Interviewer: What is the target?

Designer: A MerR family transcriptional regulator from Aneurinibacillus aneurinilyticus, possibly just one domain of it.

Interviewer: The target sequence is: MHTYTAKQITDILQSEGQNINLRTVRYCTQIGILPPLELVGNKRVYTDHHLYYIRAVLTLAKTGESLASIQEKLQSLSLEAIKKISEQMPLYHSERVLENQTHKISED

The starting design, a 64-residue minibinder, is: MSKQERINKIQDQFDSYLKKVTGVSADDDDDDAAAAAAAKKKLKENSEIALSFLERLLRLILSN

Structure prediction before any mutation:
Amino acid sequence: MHTYTAKQITDILQSEGQNINLRTVRYCTQIGILPPLELVGNKRVYTDHHLYYIRAVLTLAKTGESLASIQEKLQSLSLEAIKKISEQMPLYHSERVLENQTHKISED
Amino acid sequence: MSKQERINKIQDQFDSYLKKVTGVSADDDDDDAAAAAAAKKKLKENSEIALSFLERLLRLILSN
């Protein structure tokens, strides 16, 4: 299990093409849509679990689902189900770009 | 207005709202657990508005 700071979480998501900043990662924490932070020594840290949750939130929000509905869904789903949703984030972005280029080429 | 300026404006509004509702303007701190618990309880009572701010912010971020 890897541990992260909020900045490291932000850097990972930005490297995946998300226009998310540190303030927004902290909002997700403060609102309580993520699991509780882990205590390692005397510091609260993020884990791989939190990264899966943030990716799942972004994936579901992109489909238009409300944050209230997303919060309830994340509370009821298994970690495996959440991880599966989280894996759709990069593919969803890539498929949208490729699909648009294919569509425009066929019209010409 | 640029997409980043729109994001910043929503974030400034969200920060003001959270500060008003919770009385906490910085990182939650382990050493102040009683105050943090009271802040989280007050935010929970007003969570619909807070979720609306985050939802607006995420939709803008995701629009690319």
């Amino acid at each position: 299990m890897h541990t992260y700071t909020a900045k490291q979480i932000t850097d990972i998501l930005q490297s995946e093409g998300q226009n998310i900043n540190l303030r927004t990662v902290r909002y997700c924490t403060q609102i309580g849509i993520l699991p509780p932070l882990e205590l390692v020594g005397n510091k609260r840290v993020y884990t791989d679990h939190h990264l899966y949750y943030i990716r799942a939130v972004l994936t579901l929000a992109k489909t238009g689902e409300s944050l209230a509905s997303i919060q309830e869904k994340l509370q009821s789903l298994s970690l495996e189900a959440i991880k599966k949703i989280s894996e759709q984030m990069p593919l969803y972005h890539s498929e949208r770009v490729l699909e648009n280029q294919t569509h425009k080429i066929s019209e010409d | 207005m640029s997409k980043q300026e729109r994001i910043n404006k929503i974030q400034d509004q969200f920060d003001s709202y959270l500060k008003k509702v919770t009385g906490v303007s910085a990182d939650d701190d382990d050493d102040d657990a009683a105050a943090a618990a009271a802040a989280k309880k007050k935010l929970k009572e007003n969570s619909e508005i807070a979720l609306s701010f985050l939802e607006r912010l995420l939709r803008l971020i995701l629009s690319n």

Where does it sit?

Designer: Mainly against the target's helices, around Arg23, Tyr27, Ile31 and Leu67, with Arg44 on a strand nearby. All the structures and binding outcomes here are computed, and none is measured.

Interviewer: The first swap is N64Q. Asn64, at the binder's tail, only grazes the target's His93.

Designer: Predicted binding is essentially unchanged. Gln64 finds no lasting partner, and the parent sequence, meaning the best design so far, stays as it is.

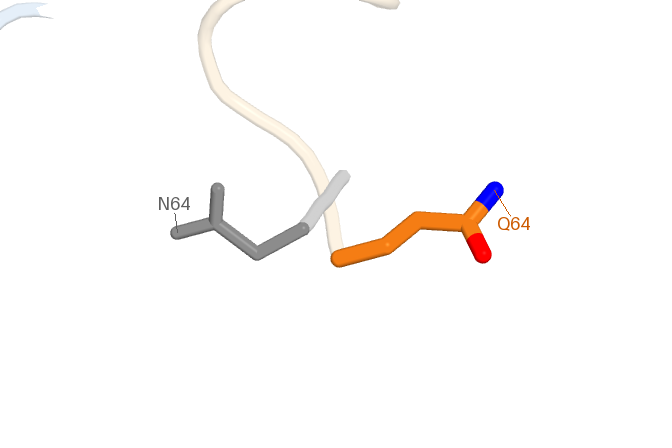
N64Q, with no target residue close enough to draw; close-ups show old side chains in gray, new ones in orange and target residues in blue. Only one of the repeated predictions is pictured each time, with dashes for its possible hydrogen bonds; the description keeps to bonds found in a majority of the models.

Interviewer: What about D27N, in the binder's second helix? Asp27 has no regular contact with the target.

Designer: Computed binding holds level. Asn27 makes no contact either, so the charge seems to matter little. The swap is dropped.

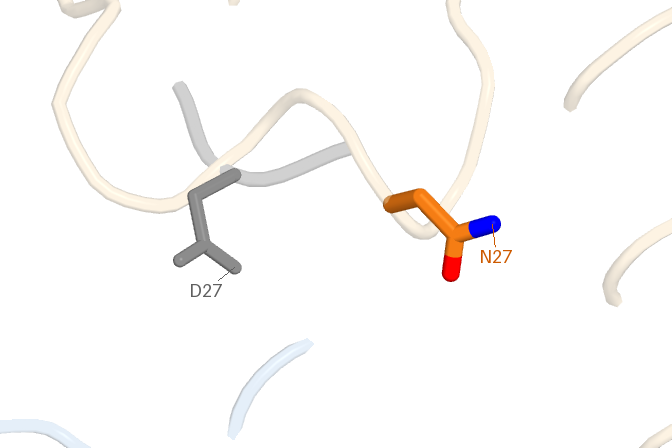
D27N, with no target residue within drawing range.

Interviewer: Next is Q11F, in the first helix. Gln11 hydrogen-bonds to the target's Asn21 and Thr24 and lies against Arg23 and Tyr27.

Designer: That design is predicted to bind more weakly. Phe11 still touches the target's Arg23 and Tyr27, but its ring cannot make the amide's hydrogen bonds to Asn21 and Thr24. This spot probably wants a polar tip, so Gln11 stays.

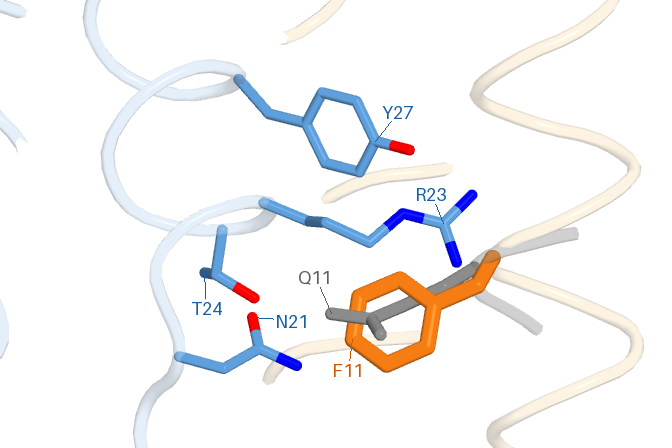
Q11F beside the target's Asn21, Arg23, Thr24 and Tyr27.

Interviewer: And L62K, in the fourth helix? Leu62 rests against the target's Leu58, Ala61 and Lys62.

Designer: Computed binding goes down. The lysine hydrogen-bonds to the backbone of the target's Ala61 but no longer touches Leu58, and the binder's Glu55 loses its hydrogen bond to the target's Leu67. A positive charge may fit poorly on a partly greasy patch beside another lysine. Leucine remains.

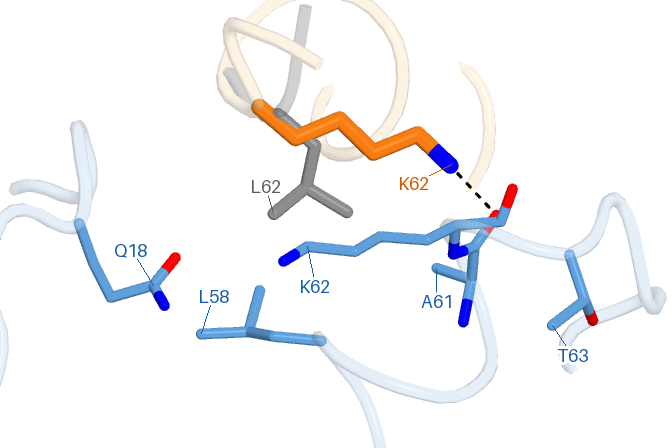
L62K with the target's Leu58, Ala61 and Lys62.

Interviewer: Now D30E+K40E. Asp30, in the second helix, forms a salt bridge with the target's Arg44. Lys40, in the third, has no steady partner.

Designer: The pair is a predicted gain and becomes the parent sequence. Glu30 forms a salt bridge with the target's Arg26 and hydrogen-bonds to Gln30, while Glu40 takes over Arg44. The binder's Asp29 and Asp31 also pair with the target's Lys43 and Arg26, respectively. More acid plausibly suits this basic surface, though neither swap can be credited alone.

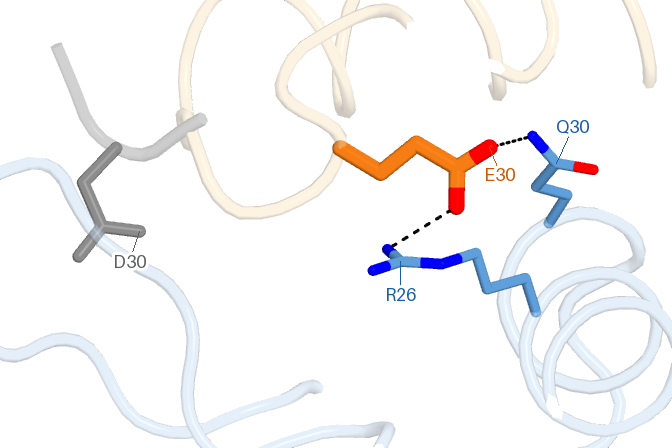
D30E near the target's Arg26 and Gln30.

Interviewer: Then comes F14W+L18D+E30D+I61V. Phe14 and Leu18 lean on the target's Tyr27, Glu30 pairs with Arg26, and Ile61 touches Asn19 and Thr24.

Designer: A large predicted loss, and the design is discarded. It has no reliable placement on the target, so new contacts can't be read. Enlarging one neighbor of the target's Tyr27 while charging another could be disruptive, but the blame can't be assigned.

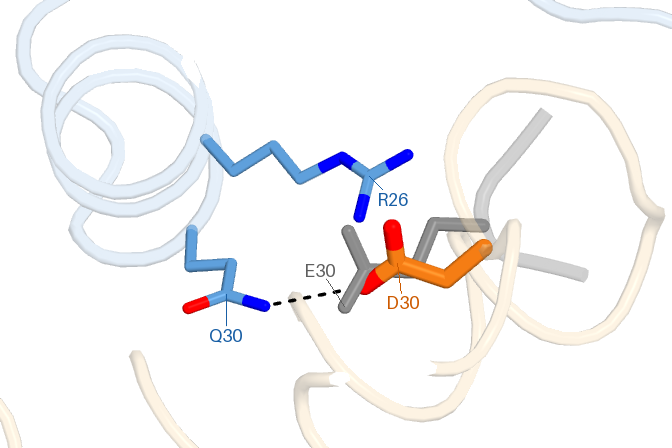
E30D with the target's Arg26 and Gln30.

Interviewer: How does D12E+E55N fare? Asp12 has a salt bridge to the target's Arg23. Glu55 touches Ser66 and hydrogen-bonds to the backbone of Leu67.

Designer: Predicted affinity hardly moves, and neither swap is kept. Glu12 loses the salt bridge and the binder's Gln11 loses its bond to the target's Thr24, while Asn55 preserves the bond to Leu67. Those lost contacts appear dispensable here.

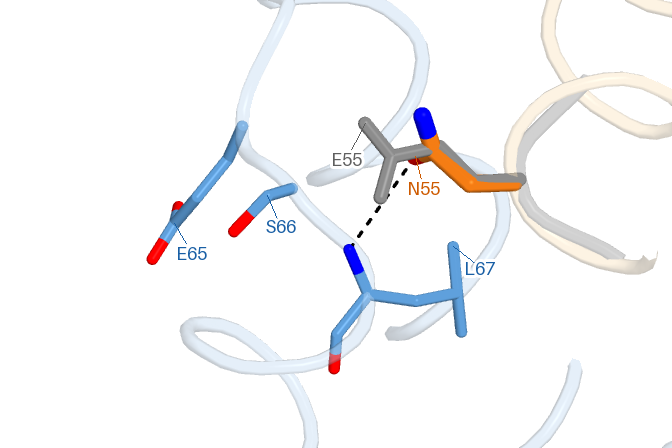
E55N beside the target's Glu65, Ser66 and Leu67.

Interviewer: What of D29Q? Asp29, in the second helix, pairs with the target's Lys43.

Designer: Predicted affinity increases, and Gln29 joins the parent sequence. It lies against the target's Gln30 instead. Yet the salt bridge goes, as do the links from the binder's Asp31 to the target's Arg26 and Arg44, so contacts don't readily explain the gain. A neutral residue might ease repulsion within the binder's run of acids.

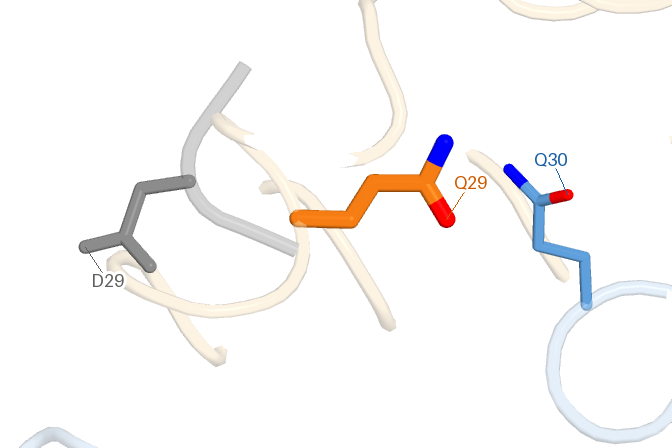
D29Q next to the target's Gln30.

Interviewer: Take A38V, in the third helix, where Ala38 stays clear of the target.

Designer: There is no real change in computed binding. Valine's extra bulk finds nothing on the target to touch, and alanine stays.

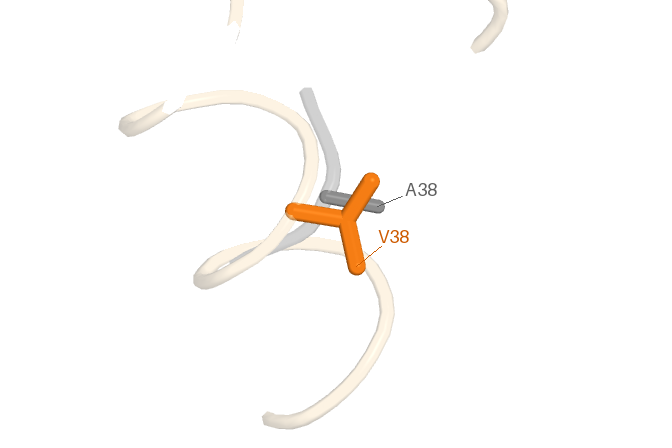
A38V, with no target residue near enough to show.

Interviewer: In the first helix there is D15F. Asp15 forms a salt bridge with the target's Arg23, and both touches and hydrogen-bonds to Tyr27.

Designer: Computed binding goes down sharply, so Asp15 is retained. Phe15 merely rests against the target's Arg23. The carboxylate can serve an arginine and a tyrosine hydroxyl at once, and losing both probably accounts for the drop.

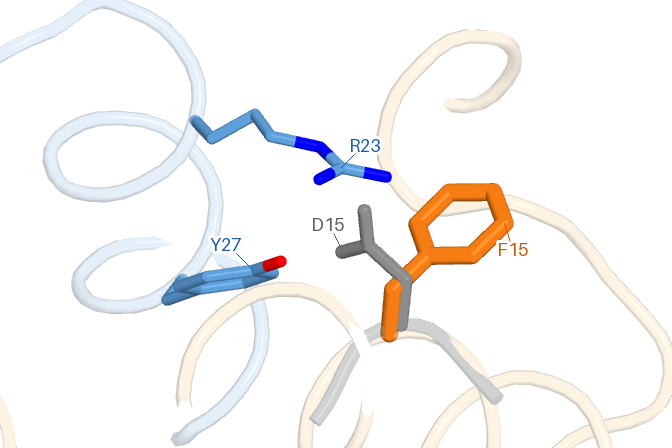
D15F with the target's Arg23 and Tyr27.

Interviewer: And L51M? Leu51, in the fourth helix, sits against the target's Ile31 and Leu67.

Designer: This one is predicted to bind more tightly and is carried forward. Met51 touches the same residues, so the contacts give no clear reason. Its flexible, unbranched chain may fit that hydrophobic surface more comfortably.

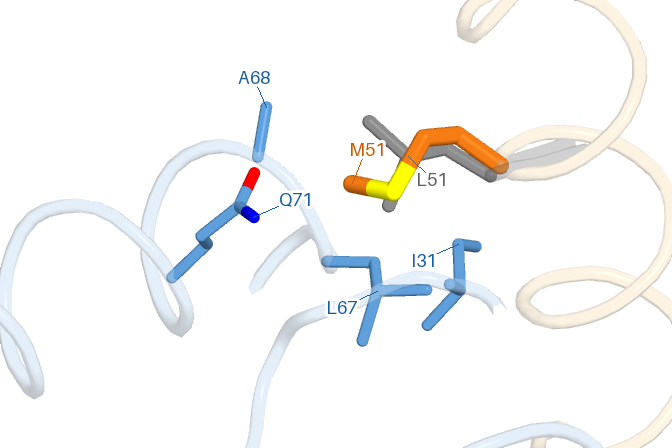
L51M among the target's Ile31, Leu67, Ala68 and Gln71.

Interviewer: Consider Q11L+Q29D+E30D+L54F. Gln11 hydrogen-bonds to the target's Asn21 and Thr24, Gln29 touches Gln30, Glu30 pairs with Arg26, and Leu54 nestles against Cys28, Ile31 and Leu67.

Designer: The combination is computed to be strongly unfavorable and is set aside. Leu11 gives up those hydrogen bonds, Asp29 only brushes the target's Lys43, and Asp30 keeps Arg26. Phe54 additionally reaches the target's Tyr27, which the binder's Asp15 no longer rests against. The changes at 11 and 29 echo earlier results, and crowding by Phe54 is possible, but no cause is isolated.

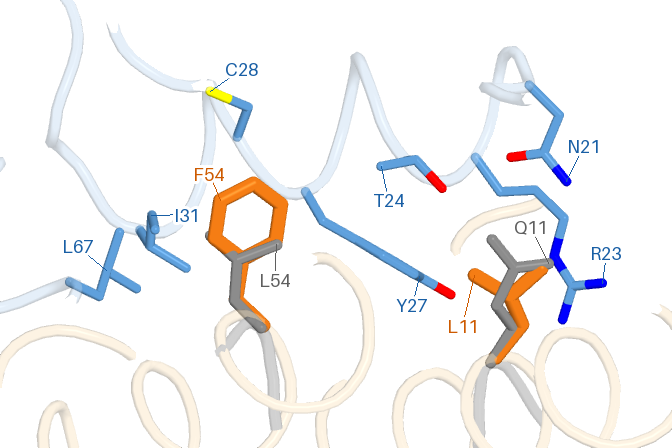
Q11L and L54F near the target's Asn21, Thr24, Tyr27, Cys28, Ile31 and Leu67.

Interviewer: What happens with L18I? Leu18, in the first helix, touches the target's Tyr27.

Designer: Computed binding goes up, and Ile18 enters the parent sequence. It still meets the tyrosine. Elsewhere, the binder's Gln29 gains a hydrogen bond to the target's Gln30, and Met51 reaches the target's Ala68. The different branching may let the binder settle better.

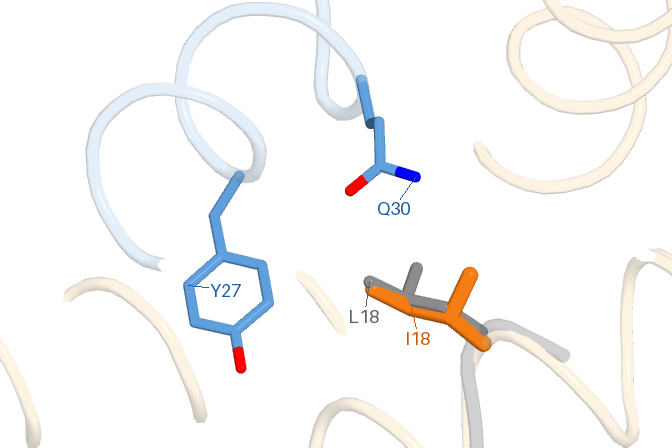
L18I beside the target's Tyr27 and Gln30.

Interviewer: Now D31P+A36V+R59E+L62A. Asp31 has no steady contact, Ala36 skims the target's Arg44, Arg59 skims Gly64, and Leu62 meets Leu58, Ala61 and Lys62.

Designer: Predicted affinity decreases, so none is kept. Val36 rests on the target's Arg44, Pro31 and Glu59 have no partners, and Ala62 falls short of Leu58. The binder's Gln29 and Glu30 also lose their bonds to the target's Gln30 and Arg26. Proline may distort the second helix, or the smaller residue at 62 may cost packing; the effects can't be separated.

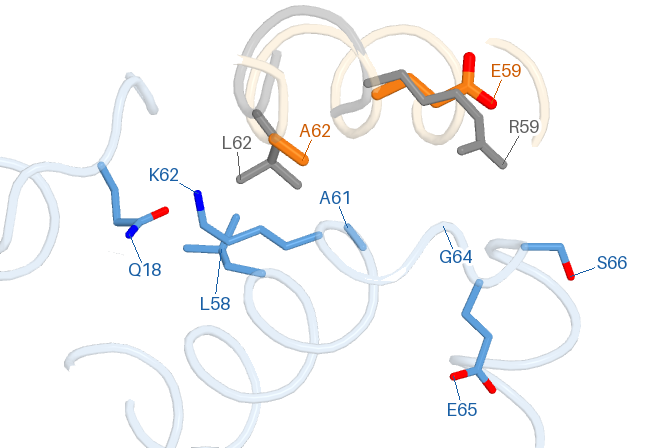
L62A and R59E near the target's Leu58, Ala61, Lys62 and Gly64.

Interviewer: What about S25G, at a binder loop position that doesn't engage the target?

Designer: It is computed to be neutral. Gly25 makes no contact either, and any added flexibility brings no evident benefit. Serine stays.

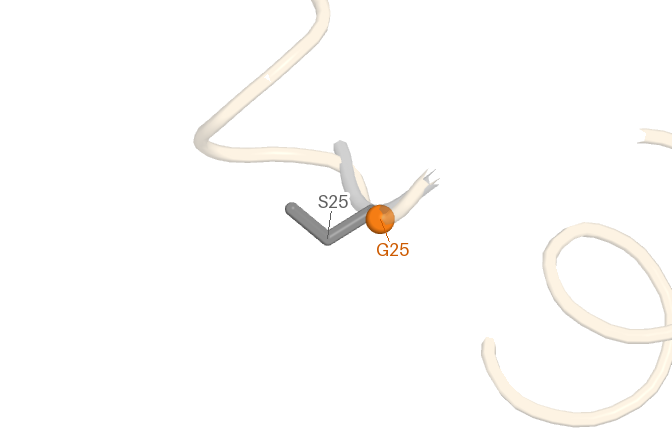
S25G, with no target residue close enough to appear.

Interviewer: Next, D12W. Asp12 has its salt bridge with the target's Arg23.

Designer: A predicted loss, and Asp12 remains. Trp12 finds no lasting contact, and the binder's Gln11 loses hydrogen bonds to the target's Arg23 and Thr24. The design with Glu12 loses these and the salt bridge without penalty, so the likelier problem is a bulky, uncharged ring beside the arginine.

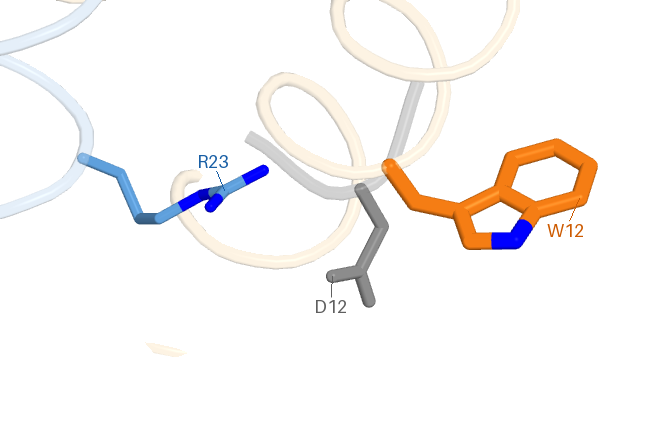
D12W next to the target's Arg23.

Interviewer: And A37K, in the third helix? Ala37 makes only glancing contact with the target's Arg44.

Designer: Predicted affinity stays about where it is. Lys37 is just as marginal, perhaps keeping its charge away from the arginine. It isn't adopted.

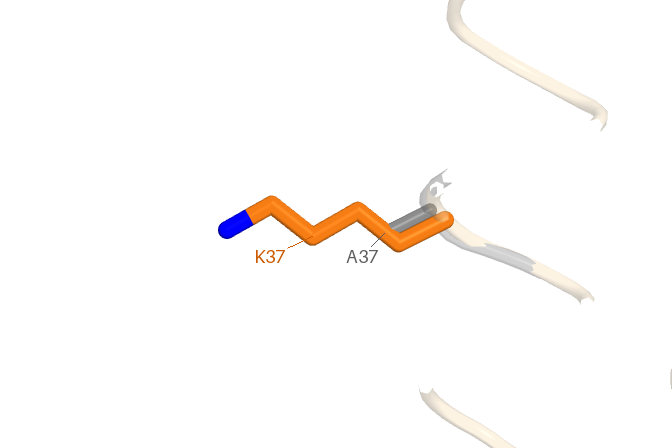
A37K, with no target residue in drawing range.

Interviewer: N64Q comes up again, on the present parent sequence, where Asn64 has no steady partner.

Designer: Once more, computed binding is level. Gln64 just brushes the target's Lys62, apparently too lightly to matter, and the parent sequence stands.

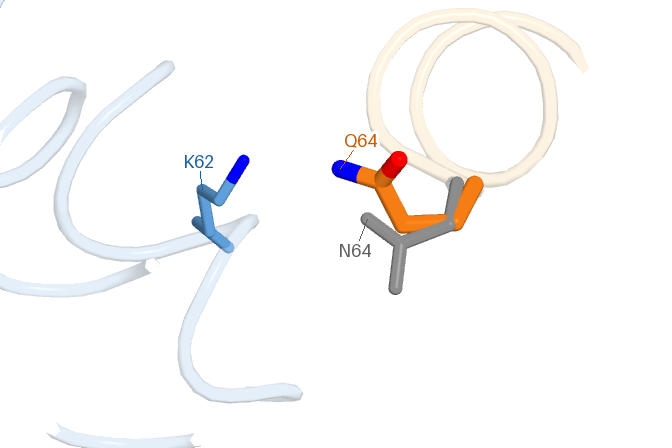
N64Q near the target's Lys62.

Interviewer: Then D28E+A35V+N46H+N64Q. Asp28 is in the second helix, Ala35 in the third, and both asparagines in loops. None holds a contact with the target.

Designer: Together they are computed to be favorable, and all are kept. The new side chains make no steady contacts either. The binder's Ala33 gains a backbone hydrogen bond with the target's Asn42, while Leu62 slips off the target's Leu58. The benefit may come indirectly, through the binder's shape. N64Q alone is neutral in the predictions, which suggests the other swaps are involved.

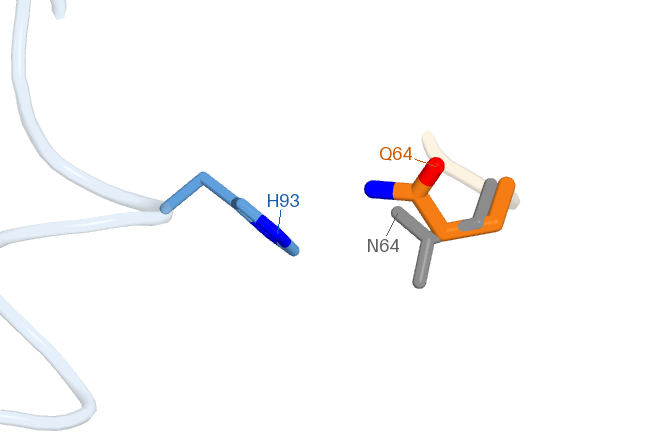
N64Q with the target's His93.

Interviewer: Which design is best overall?

Designer: That last one, which is predicted to bind far more tightly than the start, with a confidently modelled interface. It carries L18I+D28E+D29Q+D30E+A35V+K40E+N46H+L51M+N64Q.

Its sequence is: MSKQERINKIQDQFDSYIKKVTGVSADEQEDDAAVAAAAEKKLKEHSEIAMSFLERLLRLILSQ

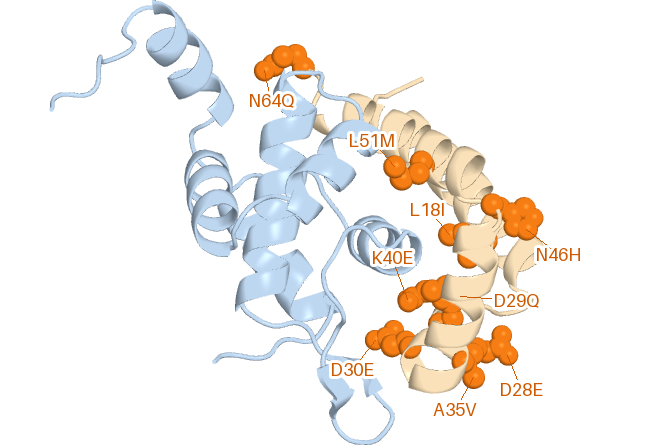
The final complex, with the target pale blue, the binder pale orange and side chains that differ from the start as orange spheres.

Interviewer: So what does this target want from a binder?

Designer: The predictions favor polar groups facing the target's Asn21, Arg23, Thr24 and Tyr27. On the binder's first helix, that means Gln11, an acid at 12 and especially Asp15. Beside them, hydrophobic Phe14 and Ile18 cover the target's tyrosine, with isoleucine preferred to leucine at 18.

For the target's Arg26 and Arg44, they favor the binder's Glu30 and Glu40, taken as a pair. Position 29 does better with neutral glutamine facing the target's Gln30, so not every salt bridge is worth keeping.

On the fourth helix, they favor nonpolar chains: Met51 and Leu54 against the target's Ile31 and Leu67, Ile61 by Thr24, and Leu62 by Ala61. Glutamate or asparagine at binder position 55 can reach the backbone of the target's Leu67.

They argue against aromatic rings at binder positions 11, 12 and 15, and against lysine at 62. Single swaps away from the interface make little predicted difference, although a group of them can add up to a computed gain.